# Nanobody mutations against FixJ

The target is the putative transcriptional regulatory protein FixJ from Parasutterella, possibly a single domain of it.

Target sequence: MLIRIVDDDEDLAESLKFLLEPEGWKVVSYLSAEDYLKSDAPSVEGCLLLDIRMPGLSGLELQEKMKERGWEVPIIFLTGHGDVDVAVQAMKFGAYDFLQKPVKAERLIQAISSVASILKEKRDYGASLEYWYKKFQLLTDRERSVTILASQGLLNQEISERLNISTRTVHTHRLNSYKKLDVHSTSDLAPIAALYRSRKITL

Starting nanobody, numbered sequentially along the chain: QVQLVETGGGLVQPGGSLRLSCTASGFISKLLLATWYRQAPGKQRELVAVILAKDGATNYTDSVRGRFTISRDNTKNMVYLQMNSLKPEDTAVYYCNVNFSDSWGQGTQVTVSS

A model of the two together, with the target as the first chain:
């Protein structure tokens, strides 16, 4: 897994390399957002440790440019003192995690390992998830919502309350969904749960 | 580089109102979020308010909630802070920022004195 670091602080980038390479990860650093955009191959599996406040393009502006290019590299933001509350507000919709500087080794390794687990699920279910994604598209909007919530372990009553429909209607949607998906139990919905965790499908 | 200019500060009595303005000029590819911070003498700069461009969502530090309102005008690259029911504790230099820019303006002084 490739760990990319984008931070204008060269000493910090070198310190992070020293911390992360013994874990078995390949680490590459860039001193600016602009250099990153010129040099990265975003199809290489891994993540990006991204300083939020930098000269030139900020980390937030880099994230936006990556979206415009269709670059899907998972981002973990590094935030300075005083910016954490703002970062939390801004990052809930696009980042995988955020870490306050000074970066603690345990928190950094934990955040990267969490991303690695998500990427491993994508690899392990790859071809199977394409098949399930296509079958999932055959469901109606209501069937999709019920099926995602069922895959997360919600009971019919909980789904009923969440969607504001009767439990009888939930049961009908589950039955129709299970037929279309050719599944027989909630445990067979693991591929749907994997699609939801990977953000391939949404409520 | 973005250039930030804060205006609208001044001396006001407790209970009064002020409207701060922030002009953002220079290179701005897209406004993503805007913030107001303040710094009182001898204290660290602290967050006051944030607005997200995507959905207009706002949030405020607890001490100003219900009294201050952040807003923006996309057509003019302007950010505002409406400050009502001002207290002596609100005395500070106020700074705006956009997109977590590393550039800062000089700020605008707000003084609330009885």
């Amino acid at each position: 897994m490739l760990i990319r670091i984008v931070d204008d602080d060269e000493d910090l980038a070198e310190s992070l390399k020293f911390l992360l390479e013994p874990e078995g990860w390949k680490v590459v650093s860039y001193l600016s957002a602009e250099d990153y955009l010129k040099s990265d191959a975003p199809s290489v599996e891994g993540c990006l440790l991204l300083d939020i406040r930098m000269p030139g393009l900020s980390g937030l502006e880099l994230q936006e440019k990556m979206k415009e290019r269709g670059w899907e590299v998972p981002i973990i933001f590094l935030t300075g003192h005083g910016d954490v509350d703002v970062a939390v507000q801004a990052m809930k919709f696009g980042a995988y995690d955020f870490l306050q500087k000074p970066v603690k080794a345990e928190r950094l390794i934990q955040a990267i390992s969490s991303v690695a687990s998500i990427l491993k699920e994508k690899r392990d279910y790859g071809a199977s998830l394409e098949y399930w994604y296509k079958k999932f598209q055959l469901l109606t909007d209501r069937e999709r919502s019920v099926t995602i919530l069922a895959s997360q372990g919600l009971l019919n009553q909980e789904i009923s309350e969440r969607l504001n429909i009767s439990t009888r209607t939930v049961h009908t949607h589950r039955l129709n969904s299970y037929k279309k998906l050719d599944v027989h139990s909630t445990s067979d919905l693991a591929p749907i749960a994997a699609l939801y965790r990977s953000r391939k499908i949404t409520l | 580089q973005v250039q930030l200019v804060e205006t609208g500060g001044g001396l006001v009595q407790p209970g009064g109102s002020l409207r701060l303005s922030c002009t953002a000029s220079g290179f701005i590819s897209k406004l993503l979020l805007a913030t107001w911070y303040r710094q009182a003498p001898g204290k660290q700069r602290e967050l006051v308010a944030v607005i997200l461009a995507k959905d207009g969502a706002t949030n405020y530090t607890d001490s100003v909630r219900g009294r201050f309102t952040i807003s923006r005008d996309n057509t003019k690259n302007m950010v505002y802070l409406q400050m009502n029911s001002l207290k002596p504790e609100d005395t500070a230099v106020y700074y705006c920022n956009v997109n977590f820019s590393d550039s800062w303006g000089q700020g605008t002084q707000v003084t609330v004195s009885s």

All structures and binding effects here are computed, not measured.

## 1. L52Y, N97W and F100Y

Following L52Y, N97W and F100Y, predicted affinity falls far below that of the starting design. Originally, binder Leu52 in CDR2 rests against target Phe93. In CDR3, Asn97 hydrogen-bonds to target Arg53, and Phe100 nestles among target Ile52, Arg53, Leu60, Asp83 and Val86. The mutant cannot be placed reliably, so crowding by the larger side chains is only a guess.

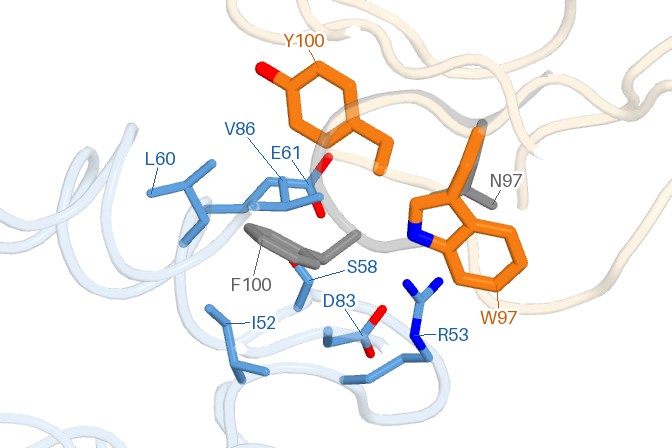
F100Y and N97W on the earlier design's pose, with old side chains gray, new ones orange and target residues, including Ile52, Arg53 and Val86, blue. Here and below, any dashes link polar atoms that lie close in one sampled model; only those that persist from model to model count as bonds in the text.

## 2. T58E and D102S

With T58E and D102S, binding would probably improve. Binder position 58 in CDR2 makes no lasting contact either way. In CDR3, Asp102 only leans on target Met54, whereas Ser102 hydrogen-bonds to its backbone. A small neutral donor plausibly suits this loop better than a carboxylate. Both mutations are carried forward.

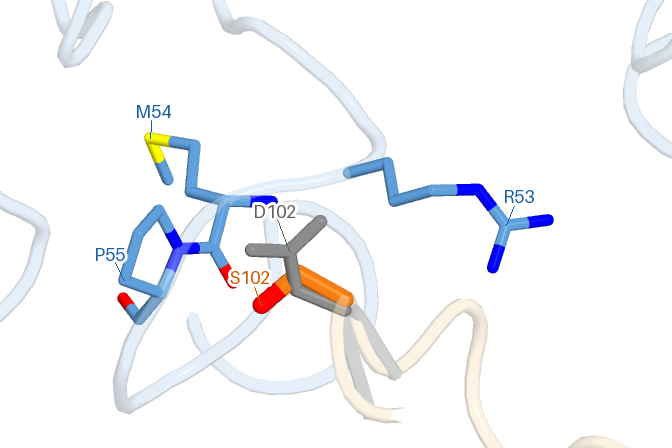
D102S beside target Arg53, Met54 and Pro55.

## 3. K54Y and S102Y

The mutant bearing K54Y and S102Y is predicted to bind about as tightly as the best design so far. Binder Lys54 in CDR2 gives up a hydrogen bond to the backbone of target Lys92, and Tyr54 lies against target Phe93. Tyr102 trades the serine's hydrogen bond for contact along target Arg53, Met54 and Pro55. Added packing may offset the lost polar contacts. Neither mutation is kept.

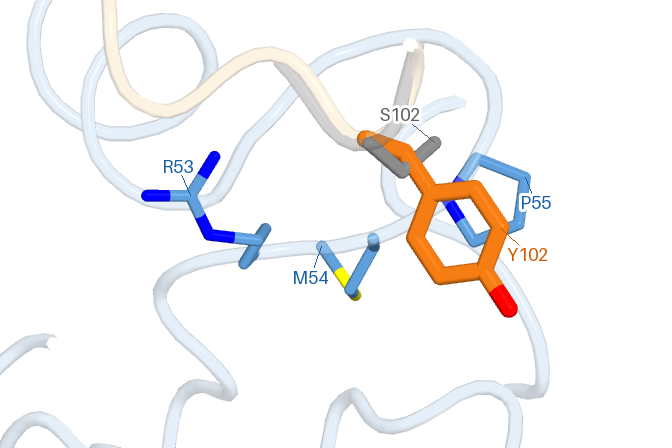
S102Y beside target Arg53, Met54 and Pro55.

## 4. L33I, L52P and D55T

After L33I, L52P and D55T, predicted affinity drops sharply relative to the best design so far. In CDR1, Ile33 retains the leucine's contact with target Leu60. In CDR2, Leu52 lay against target Lys92, but Pro52 only grazes Ala90, and Thr55 loses the aspartate's faint contact with Lys92. Binder Leu32 also leaves target Phe93. Proline's constrained backbone may distort CDR2.

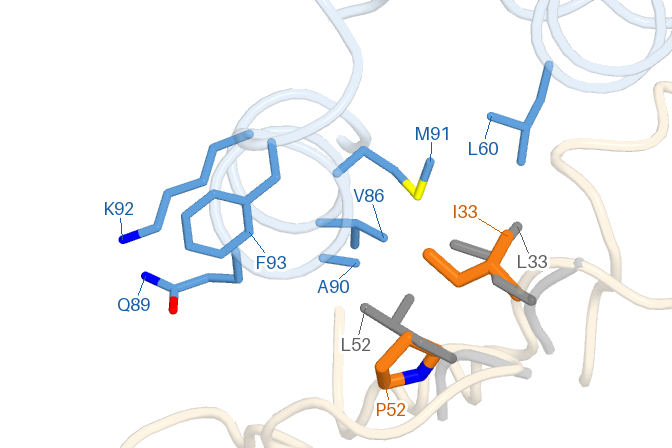
L33I and L52P near target Leu60, Ala90, Lys92 and Phe93.

## 5. F100Y and S101W

Making F100Y and S101W would probably compromise binding. Tyr100 keeps most of the phenylalanine's contacts and hydrogen-bonds to the backbone of target Val86, but loses Ala90. Trp101 preserves the binder's backbone hydrogen bond to target Arg53 and adds a bond to Glu61. Binder Leu32 again leaves target Phe93. The new bonds may not repay the cost of burying a hydroxyl and fitting more bulk.

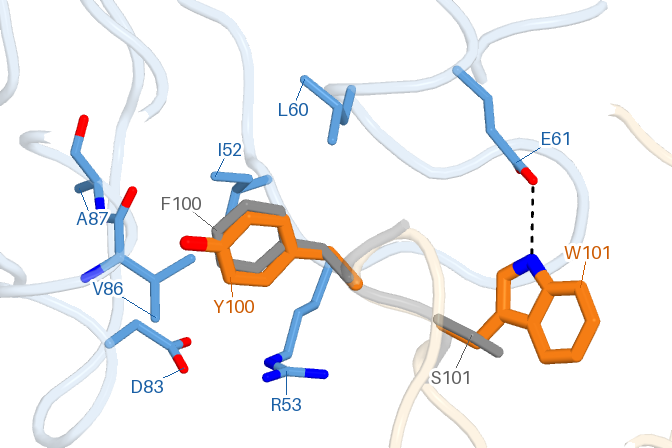
F100Y and S101W among target Ile52, Arg53, Leu60, Glu61 and Val86.

## 6. L52N and A57S

The mutant bearing L52N and A57S is predicted to engage the target more tightly than the best design so far. Where Leu52 leaned on target Lys92, Asn52 hydrogen-bonds to the backbone of Gln89 and meets Phe93. Ala57 only brushed target Lys92, while Ser57 hydrogen-bonds to it and to Gln89. Short, neutral polar groups seem to suit this exposed helix, even though binder Lys54 now approaches the like-charged target Lys67. Both mutations are carried forward.

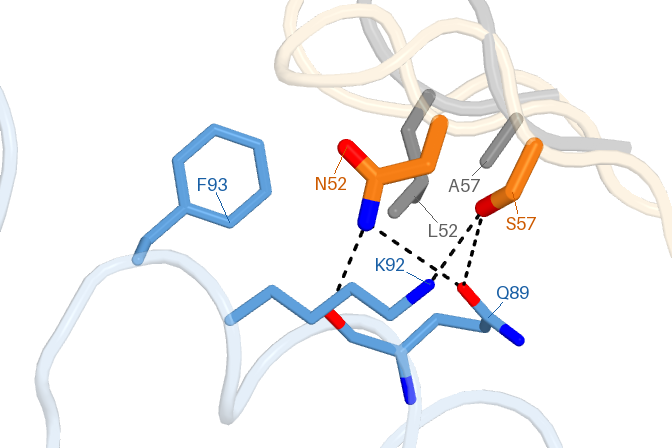
L52N and A57S facing target Gln89, Lys92 and Phe93.

## 7. K54A, F100W and S101D

Following K54A, F100W and S101D, computed affinity decreases greatly against the best design so far. The binder adopts a different pose. Ala54 lacks the lysine's contacts with target Lys92 and Phe93, Asp101 loses the backbone bond to target Arg53, and Trp100 lands on target Gly126, Ala127 and Glu130. The indole may be too large for the original pocket, though any of these mutations could contribute.

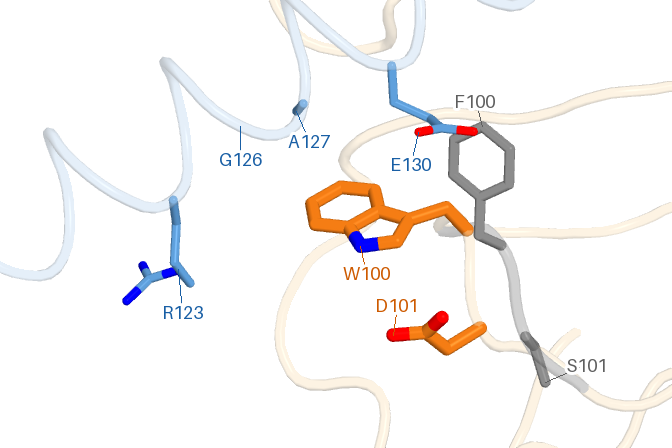
F100W and S101D near target Gly126, Ala127 and Glu130, with the earlier binder laid onto the mutant's pose.

## 8. S29K, G56N and F100I

With S29K, G56N and F100I, binding would probably be strengthened. Binder positions 29 and 56 have no stable target contact before or after. Ile100 keeps the phenylalanine's contacts with target Ile52, Arg53, Leu60 and Val86 but no longer reaches Asp83. Elsewhere, binder Lys30 gains a salt bridge to target Glu68, Leu33 meets target Gln89 and framework Leu47 meets target Asp85, while binder Thr35 draws back from Val86. A more compact hydrophobe may let the whole binder settle differently. All three mutations are carried forward.

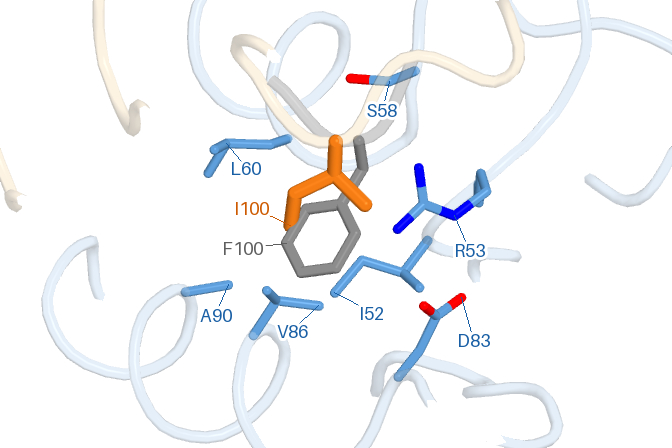
F100I among target Ile52, Arg53, Leu60, Asp83 and Val86.

## 9. S57G and S102L

The mutant bearing S57G and S102L is expected to bind far less tightly than the best design so far. Gly57 loses the serine's hydrogen bond to target Lys92. Leu102 covers target Arg53, Met54 and Pro55 but cannot replace the hydroxyl's bond to the Met54 backbone. Binder Leu33 also leaves target Val86. Since tyrosine at 102 was tolerated in mutant 3, the loss at 57 may matter more.

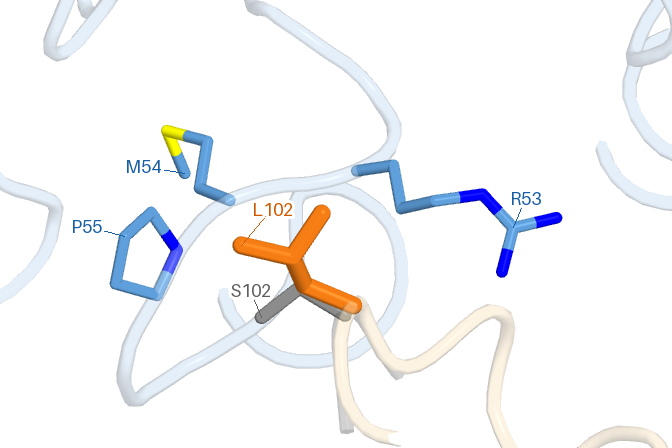
S102L beside target Arg53, Met54 and Pro55.

## 10. N97D and S101Q

After N97D and S101Q, predicted affinity is much lower than in the best design so far. Asp97 turns a marginal contact with target Arg53 into a salt bridge. Gln101 keeps the backbone bond to Arg53 and adds a hydrogen bond to target Glu61. However, binder Lys30 loses its packing against target Glu64 and its bridge to Glu68, and binder Leu33 leaves Val86. The CDR3 gains appear to come at CDR1's expense.

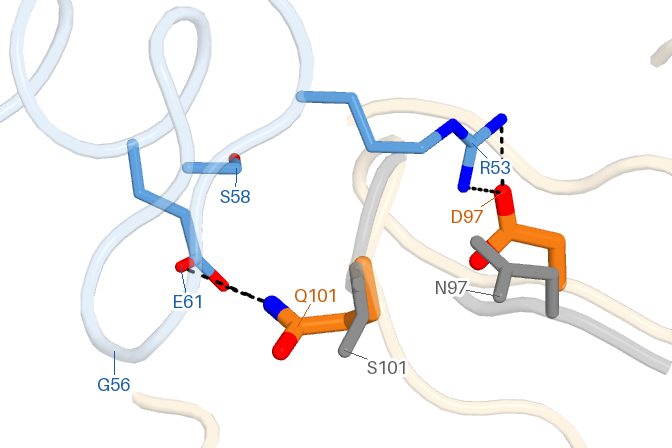
S101Q and N97D near target Arg53, Ser58 and Glu61.

## 11. F27W and D55G

Introducing F27W and D55G would probably impair binding severely. Binder Phe27 in CDR1 only skims target Glu61, whereas Asp55 now lies against target Lys92 and forms a salt bridge with it. Glycine cannot supply that charge and may loosen CDR2. The mutant has no dependable pose, so the cause stays uncertain.

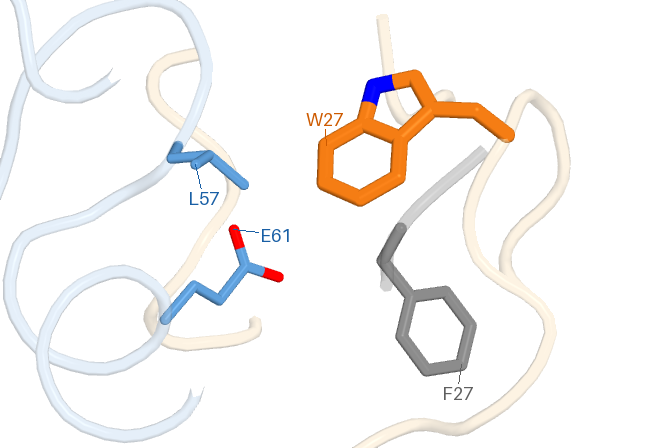
F27W near target Leu57 and Glu61, drawn on the earlier design's pose.

## 12. N52D, S57E and I100V

The mutant bearing N52D, S57E and I100V is predicted to hold the target much more weakly than the best design so far. Asp52 and Glu57 both form salt bridges with target Lys92, replacing Asn52's contacts with target Gln89 and Phe93 and Ser57's hydrogen bond. The shorter Val100 no longer reaches target Leu60, and the binder's CDR1 loses contacts with Glu68 and Val86. Acids crowded around one lysine may repel each other, while valine may underfill the pocket.

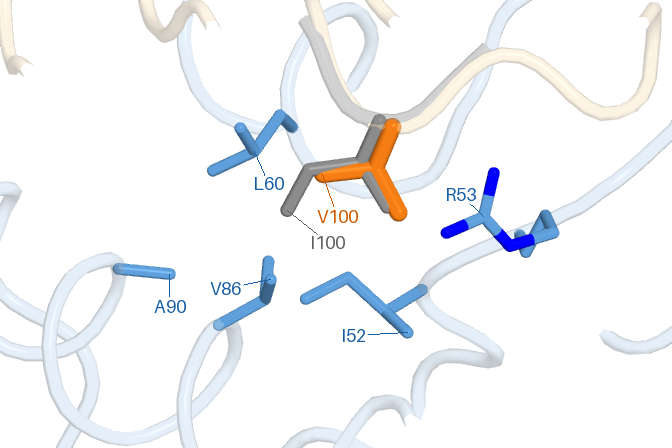
I100V among target Ile52, Arg53, Leu60 and Val86.

## 13. K54R and I100F

Following K54R and I100F, modelled affinity falls far below that of the best design so far. Arg54 loses the lysine's contacts with target Lys92 and Phe93. Phe100 reaches target Asp83 again but leaves Arg53. Binder Thr35 returns to target Val86, and Lys30 loses its bridge to target Glu68. This partly reverses the shift in mutant 8, suggesting that the ring changes how the binder sits.

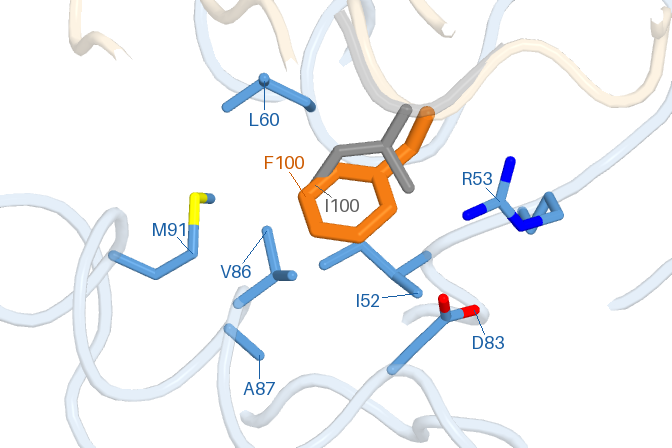
I100F among target Ile52, Leu60, Asp83 and Val86.

## 14. N99M and I100H

With N99M and I100H, binding would probably suffer greatly. Binder Asn99 hydrogen-bonds to target Glu61 and, through its backbone, to Ser58. Methionine lacks the amide's polar groups, and histidine puts a polar ring where Ile100 meets target Ile52, Leu60 and Val86. Either could hurt, but no reliable pose emerges to confirm it.

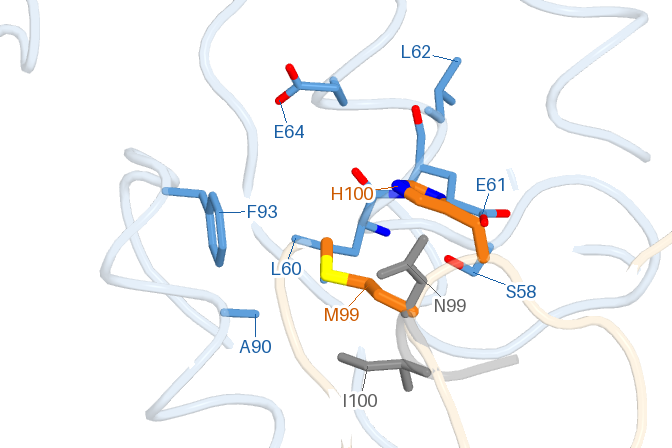
I100H and N99M near target Ser58, Leu60 and Glu61, drawn on the earlier design's pose.

## 15. L33I, N52P and I100F

The mutant bearing L33I, N52P and I100F is predicted to bind far less tightly than the best design so far. Ile33 keeps contact with target Leu60 and Gln89 but loses Val86. Pro52 cannot make the asparagine's hydrogen bonds to target Gln89 and hardly meets Phe93. Phe100 adds target Asp83 and Ala90, yet binder Lys30 again loses its bridge to target Glu68. A fuller pocket apparently does not compensate for the weakened surroundings.

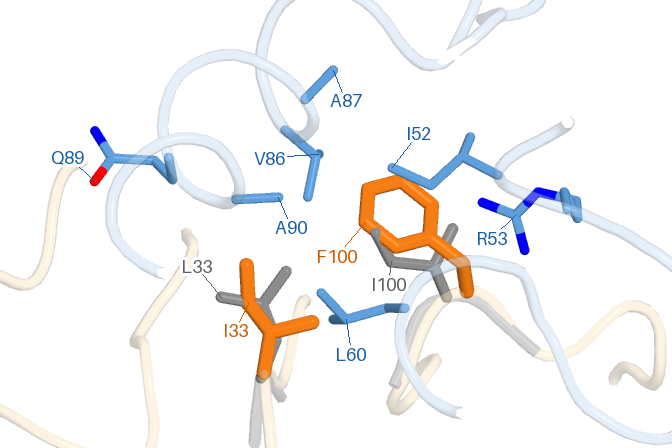
I100F and L33I among target Ile52, Leu60, Val86, Gln89 and Ala90.

## 16. T35Y, D55S and S102M

After T35Y, D55S and S102M, predicted affinity declines steeply from the best design so far. Tyrosine adds bulk where binder Thr35 just brushes target Val86. Ser55 removes the charge paired with target Lys92, and Met102 removes the hydroxyl bonded to the target's Met54 backbone. With the mutant's placement unresolved, none can be singled out.

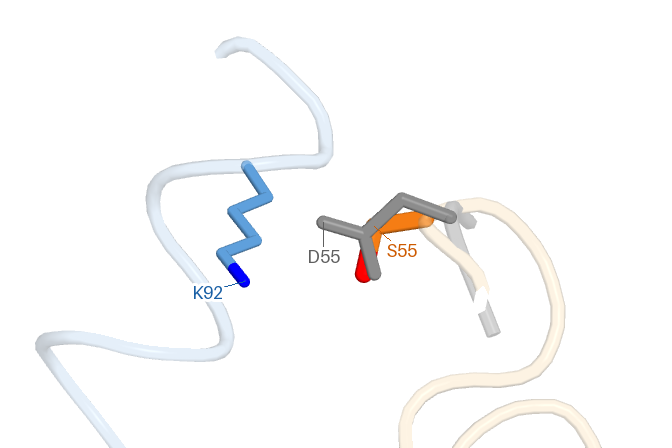
D55S beside target Lys92, drawn on the earlier design's pose.

## 17. L32V, N97Y and S102N

Making L32V, N97Y and S102N would probably weaken binding greatly. Binder Leu32 spans target Leu60, Glu64 and Phe93, which may be beyond valine's reach. Tyr97 adds a ring near target Arg53, which Asn97 scarcely contacted, and Asn102 alters the group bonded to target Met54. No trustworthy pose is found, so these explanations remain tentative.

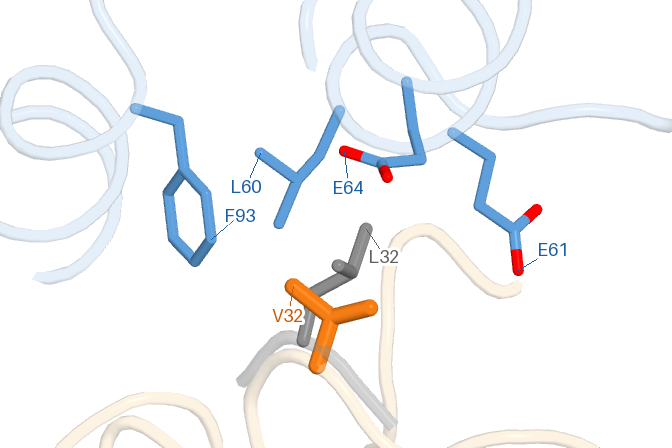
L32V near target Leu60, Glu64 and Phe93, drawn on the earlier design's pose.

## 18. K54R and D55N

The mutant bearing K54R and D55N is expected to engage the target much less tightly than the best design so far. Arg54 stays on target Phe93 and bridges to Glu64, but leaves Lys92 and approaches the positive Lys67. Asn55 loses the aspartate's salt bridge to target Lys92, and binder Asn52 loses its bond to the target's Gln89 backbone. CDR1 contacts weaken too. Because asparagine resembles aspartate in shape, the missing charge is a plausible contributor.

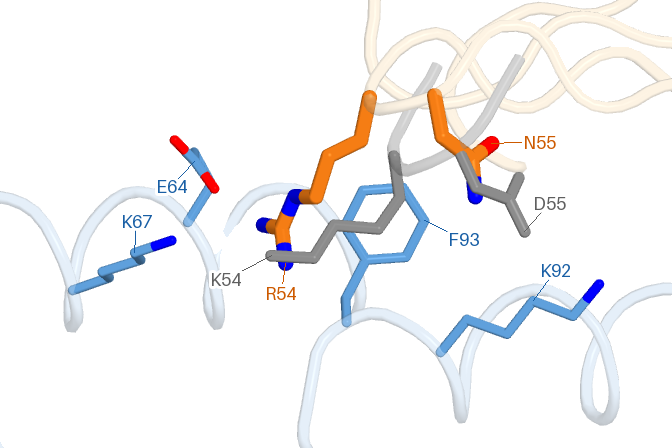
K54R and D55N near target Glu64, Lys67, Lys92 and Phe93.

## What this target wants from a binder

The best design overall is mutant 8, carrying S29K, L52N, G56N, A57S, T58E, F100I and D102S. Its interface is modelled with confidence, and it is predicted to bind far better than the starting nanobody.

Final sequence: QVQLVETGGGLVQPGGSLRLSCTASGFIKKLLLATWYRQAPGKQRELVAVINAKDNSENYTDSVRGRFTISRDNTKNMVYLQMNSLKPEDTAVYYCNVNISSSWGQGTQVTVSS

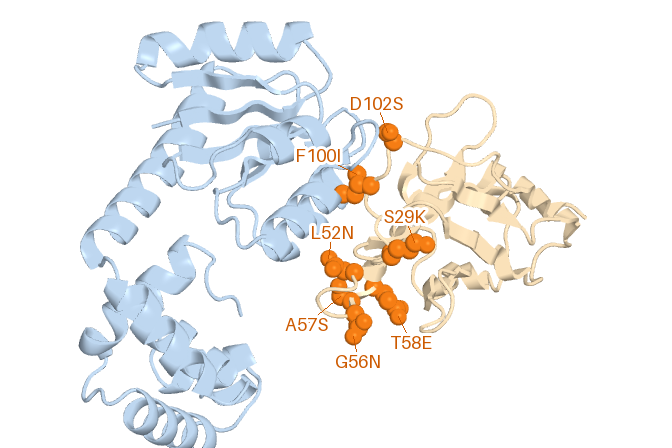
The final complex, with the target pale blue, the binder pale orange and side chains that differ from the start as orange spheres.

Mutations always came in groups, so single-position preferences are inferences. In CDR3, the predictions favor a medium-sized aliphatic residue, Ile100, in the pocket formed by target Ile52, Arg53, Leu60 and Val86. Small polar binder residues flank it: Asn99 bonds to target Ser58 and Glu61, the Ser101 backbone to Arg53, and Ser102 to the Met54 backbone.

In CDR1, they favor leucines at 32 and 33 over target Leu60, Val86 and Phe93, with binder Lys30 paired to target Glu64 and Glu68. In CDR2, they favor neutral hydrogen bonders, Asn52 and Ser57, facing target Gln89 and Lys92. Binder Lys54 lies along target Lys92 and Phe93, and Asp55 supplies the countercharge to Lys92. Framework Tyr37, Gln44 and Leu47 add contacts to target Arg53, His81 and Asp85, respectively.

The predictions disfavor mutants with proline at binder position 52, large rings at 97, or a ring or valine replacing Ile100. They also disfavor those that remove Asp55 or crowd more acids beside it. New hydrogen bonds and salt bridges do not help in these models when CDR1 loses its hold on the target.